# Side-chain changes in a nanobody designed against a Leptospira helix-turn-helix protein

A helical glutamate, approached by all three binding loops of the starting nanobody, marks this site on a DNA-binding helix-turn-helix protein from Leptospira borgpetersenii. Around it, aliphatic side chains mingle with charged and polar ones. Nothing here is measured: the structures are computed, and every statement about binding derives from a predicted interface score.

Target sequence: MGKESAQARKSITSSLNVNEVVQNIKDLLEKKKVFLQKSLKEENIAKELGLNLHQLSEIVNVEFGNNFPSLINQYRIEEAKKLLLDHPEKTTSEIGSRAGFSSKSTFYMEFKKFTGTNPNAYRRKKLKSEAAFNKNI

Starting nanobody: QVQLQESGGGLVQAGGSLRLSCKASGITLDDFSTTWYRQAPGKERELVALIFLTGSTKTVDSVKGRFTISRDNVQNTVYLEMNNLKPEDTAVYYCNALDLLSGVEYWGQGTQVTVSS

Residues are numbered sequentially along each chain, without an antibody scheme. Every change is made in the nanobody, and each step is compared with the incumbent, the best design so far.

Step 1. E105T, in CDR3, underperforms the starting design in silico. The glutamate hydrogen-bonds to target S5, which the shorter threonine may be unable to reach. The variant has no reliably modelled binding position, so this explanation is an inference from the old contact.

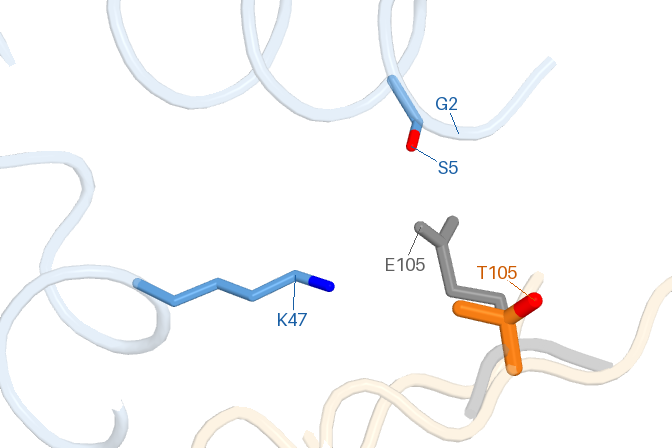
E105T overlaid on the earlier pose near target G2, S5 and K47, with the old side chain gray, the new one orange and target residues blue. Dashes in these pictures mark polar contacts in a single prediction; some don't hold up in repeat predictions, and the text doesn't count them.

Step 2. With S33P, in CDR1, predicted affinity falls. The serine hydrogen-bonds to target R9 and to E48, the glutamate where the loops converge. Proline lacks a hydroxyl and constrains the backbone, either of which could explain why no convincing complex emerges.

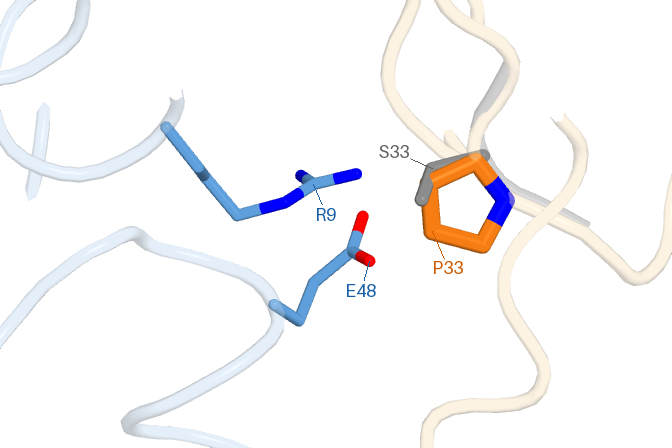
S33P overlaid on the earlier pose, with target R9 and E48.

Step 3. L50D, in CDR2, is expected to hurt. The leucine rests against target I12, whereas the variant's placement is uncertain. Aspartate would probably have to shed water beside a hydrocarbon side chain that cannot compensate its charge.

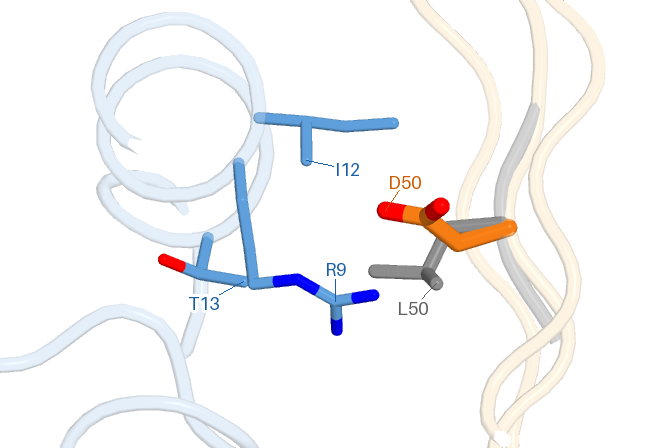
L50D on the earlier pose, beside target R9, I12 and T13.

Step 4. The pair S33N and F52R is inferior by the score. It alters both the serine bonded to target R9 and E48 and the CDR2 ring lying against target T13, E48 and L49. Asparagine may be too long, and arginine brings charge to a partly nonpolar patch. No dependable pose results, and the two effects cannot be separated.

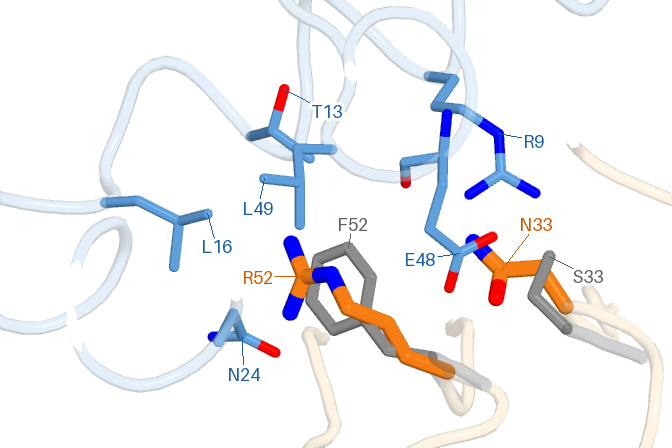
S33N and F52R on the earlier pose, among target R9, T13, L16, N24, E48 and L49.

Step 5. L98G, in CDR3, is predicted to diminish binding. The leucine lies against target K47, whose long side chain offers some nonpolar surface. Glycine has nothing to cover it with and may loosen the loop, consistent with the variant's uncertain placement.

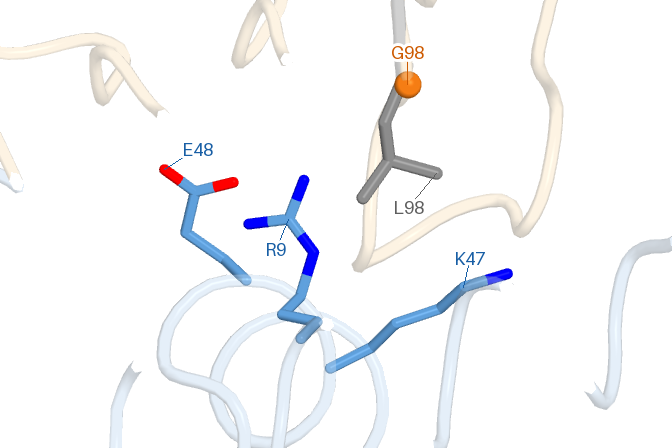
L98G superposed on the earlier pose, with target R9, K47 and E48.

Step 6. Together, L100V and L101D underperform in silico. In CDR3, L100 contacts target V34, N44, I45 and E48, L101 contacts target Q37 and L40, and both make backbone hydrogen bonds to target N44. Shortening one leucine and replacing the other with an acid plausibly unseats this segment, although neither change is isolated. The complex is poorly defined, and the starting design remains the incumbent.

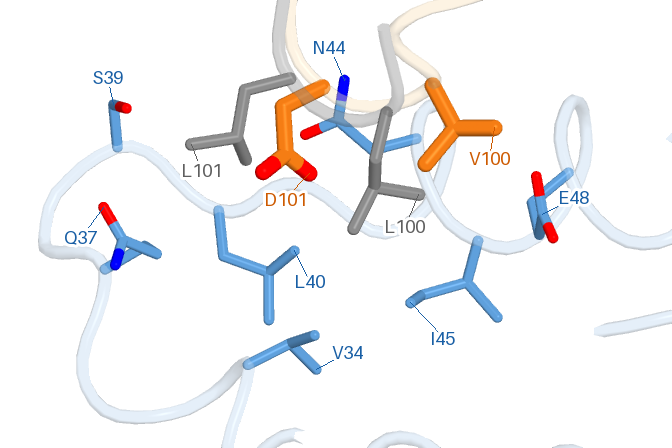
L100V and L101D on the earlier pose, with target V34, Q37, S39, L40, N44, I45 and E48.

Step 7. With T54V, in CDR2, predicted affinity rises sharply, and the change is kept. Threonine hydrogen-bonds to target N24 and touches target D27 and L28. Valine, with a methyl in place of the hydroxyl, gives up the bond but retains the packing. A nonpolar group may suit the surface beside target L28 better, though no new contact accounts for so large a gain.

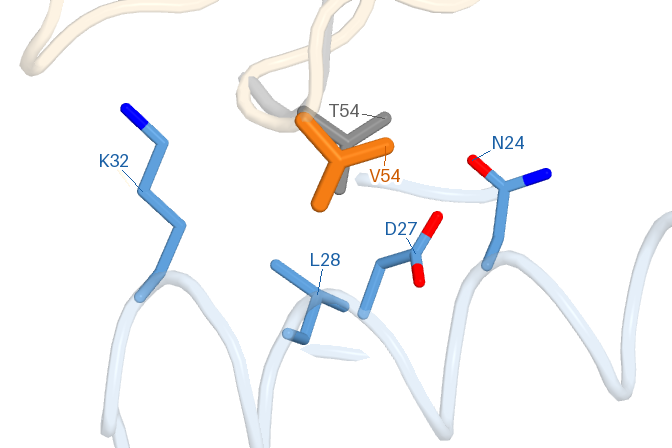
T54V with target N24, D27, L28 and K32.

Step 8. K58L, also in CDR2, far outperforms the T54V incumbent in silico and is carried forward. Lysine lies along target I12 and L16 and hydrogen-bonds to target S15. Leucine loses that bond, keeps the packing and adds target T13, suggesting that this helix face prefers an uncharged aliphatic partner. Elsewhere, binder R45 gains contact with target M1, while binder L50 leaves target I12.

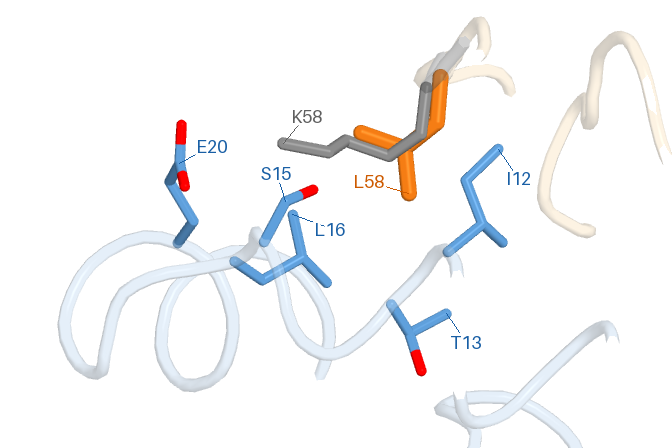
K58L with target I12, T13, S15, L16 and E20.

Step 9. F52L is markedly inferior by the score. In the incumbent, the phenylalanine spans target T13, L16, E48 and L49, of which leucine reaches only E48. Binder Y37 also loses target A8. Hydrophobicity alone thus seems insufficient without the breadth of the ring.

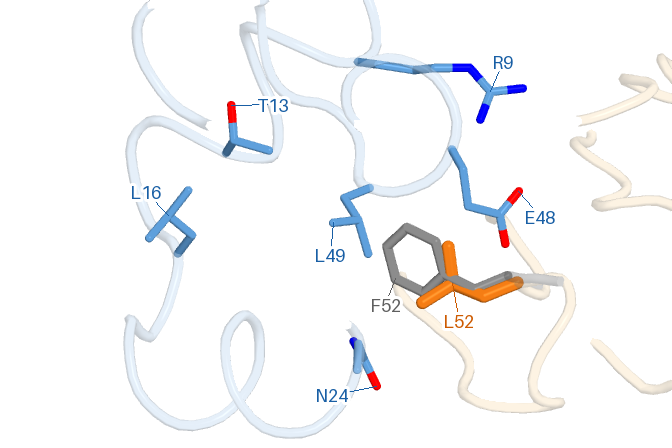
F52L among target R9, T13, L16, N24, E48 and L49.

Step 10. F52G is expected to hurt severely. It removes the side chain that bridges the target helices bearing T13 and E48, probably leaving a gap, and the nanobody can no longer be placed with confidence.

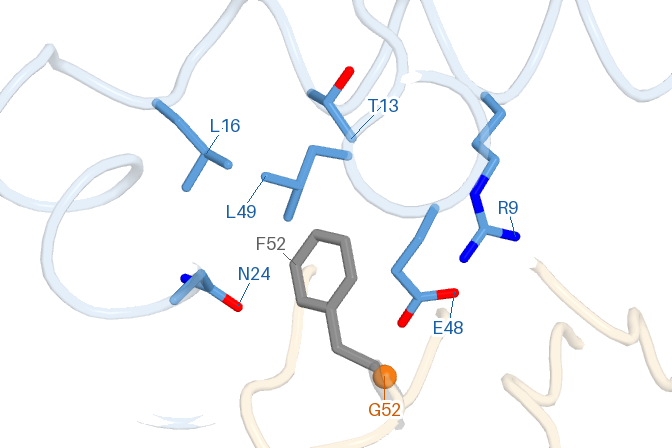
F52G on the earlier pose, among target R9, T13, L16, N24, E48 and L49.

Step 11. F32V with L98W is predicted to boost binding, and both changes join the incumbent. Binder position 32, in CDR1, makes no persistent target contact before or after. L98, which by now touches target R9 and K47, gives way to a tryptophan reaching target M1, N44, K47 and E48. Binder L50 picks up target R9, and binder E105 gains target M1 and a hydrogen bond to the target G2 backbone. Binder Y37, R45 and F52 lose their packing against target S5, M1 and L49, respectively. The broad indole is a plausible contributor, but neither change is tested alone.

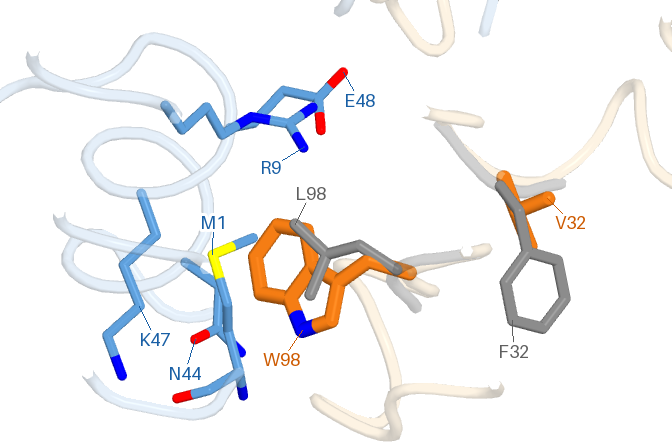
L98W and F32V, with target M1, R9, N44, K47 and E48.

Step 12. Predicted affinity falls steeply with L100R. The leucine sits against target N44, I45 and E48, with a backbone hydrogen bond to that asparagine, while the variant yields no trustworthy arrangement. Despite the nearby glutamate, a long, charged side chain apparently fits poorly beside target I45.

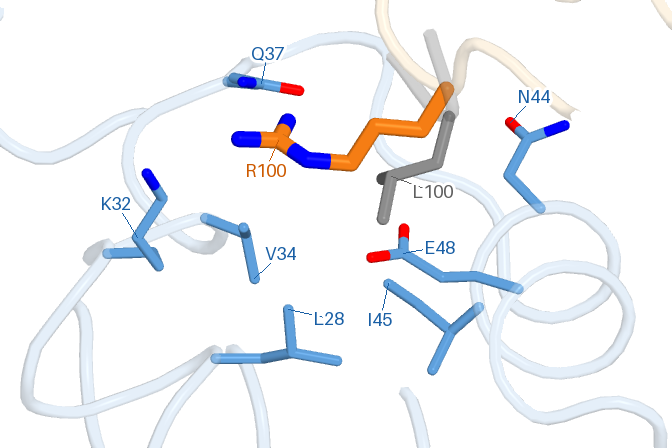
L100R with target L28, K32, V34, Q37, N44, I45 and E48.

Step 13. L53R and T59F, both in CDR2, greatly underperform in silico. Binder L53 contacts target L28 and K32 and makes a backbone hydrogen bond to target E48, whereas binder T59 only grazes target I12. Arginine could sacrifice packing and repel target K32, but the variant's pose is unresolved and the phenylalanine may also contribute.

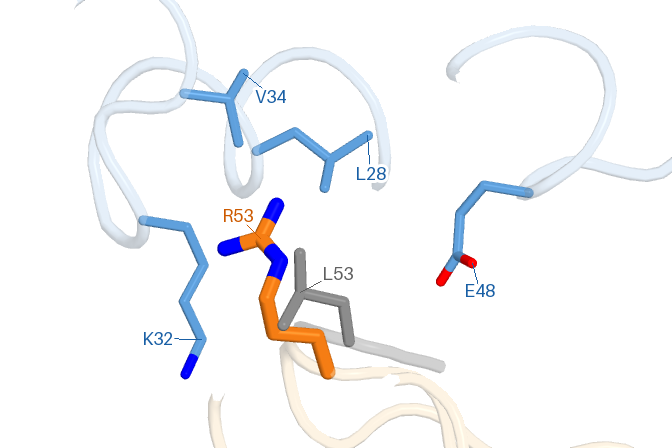
L53R overlaid on the earlier pose, with target L28, K32, V34 and E48.

Step 14. S33L is predicted to diminish binding substantially. A leucine side chain cannot reproduce the serine's hydrogen bonds to target R9 and E48, and it adds nonpolar bulk beside these charges. That mismatch may be why no well-defined complex appears.

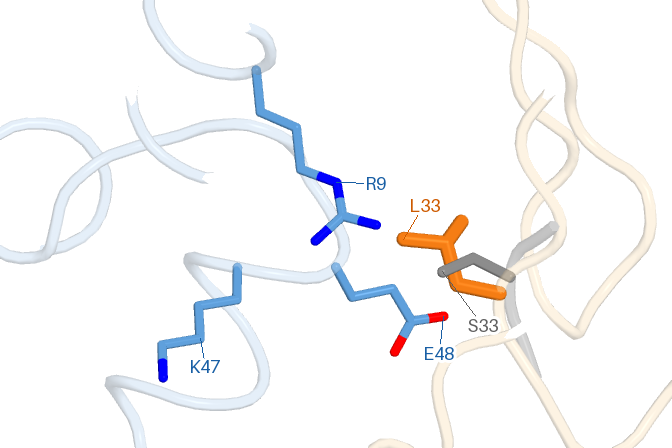
S33L with target R9, K47 and E48.

Step 15. S33W is far inferior by the score, and the incumbent stands. Tryptophan probably cannot fit where serine meets target R9 and E48, and the placement is again unreliable. Together with the proline and leucine variants, this suggests a need for both small size and hydrogen bonding.

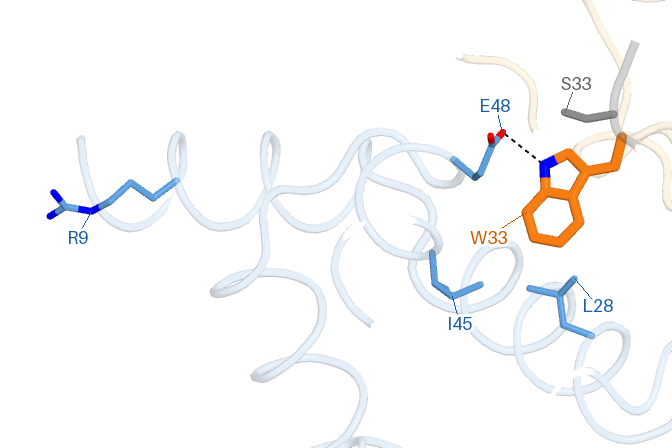
S33W with target R9, L28, I45 and E48.

The best design overall comes from step 11 and carries F32V, T54V, K58L and L98W. It far outperforms the starting nanobody in silico, and its interface is predicted with confidence.

Final nanobody: QVQLQESGGGLVQAGGSLRLSCKASGITLDDVSTTWYRQAPGKERELVALIFLVGSTLTVDSVKGRFTISRDNVQNTVYLEMNNLKPEDTAVYYCNAWDLLSGVEYWGQGTQVTVSS

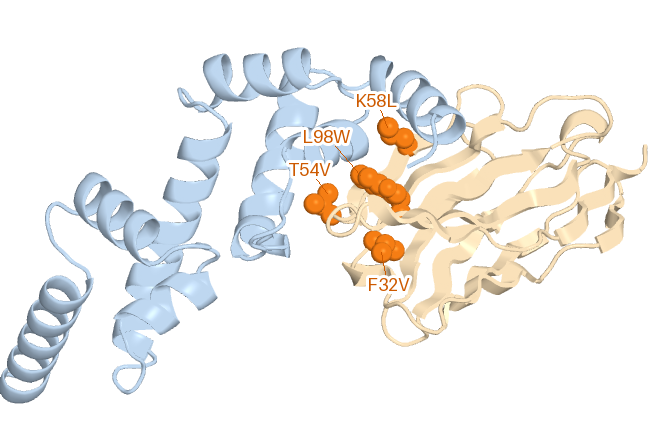
The final complex, with the target pale blue, the binder pale orange and side chains that differ from the start as orange spheres.

Against this target, the predictions favor a small polar contact surrounded by nonpolar packing. Binder S33 supplies the hydrogen bonds to target R9 and E48. In CDR2, the preferred side chains are an aromatic ring at 52, valine at 54 against target D27 and L28, and leucine at 58 along target I12, T13 and L16. At the latter two positions, the original hydrogen bonds appear dispensable.

The predictions also favor keeping leucine at binder positions 50 and 100, a bulky side chain at 98 beside target K47, and glutamate at 105 near the target's N-terminus. Support for tryptophan in particular at 98, and for leucine at 53 and 101, comes only from paired changes. The changes to avoid, by these predictions, are proline or bulk at 33, smaller side chains at 52, 98 or 105, and charged residues in place of the interface leucines.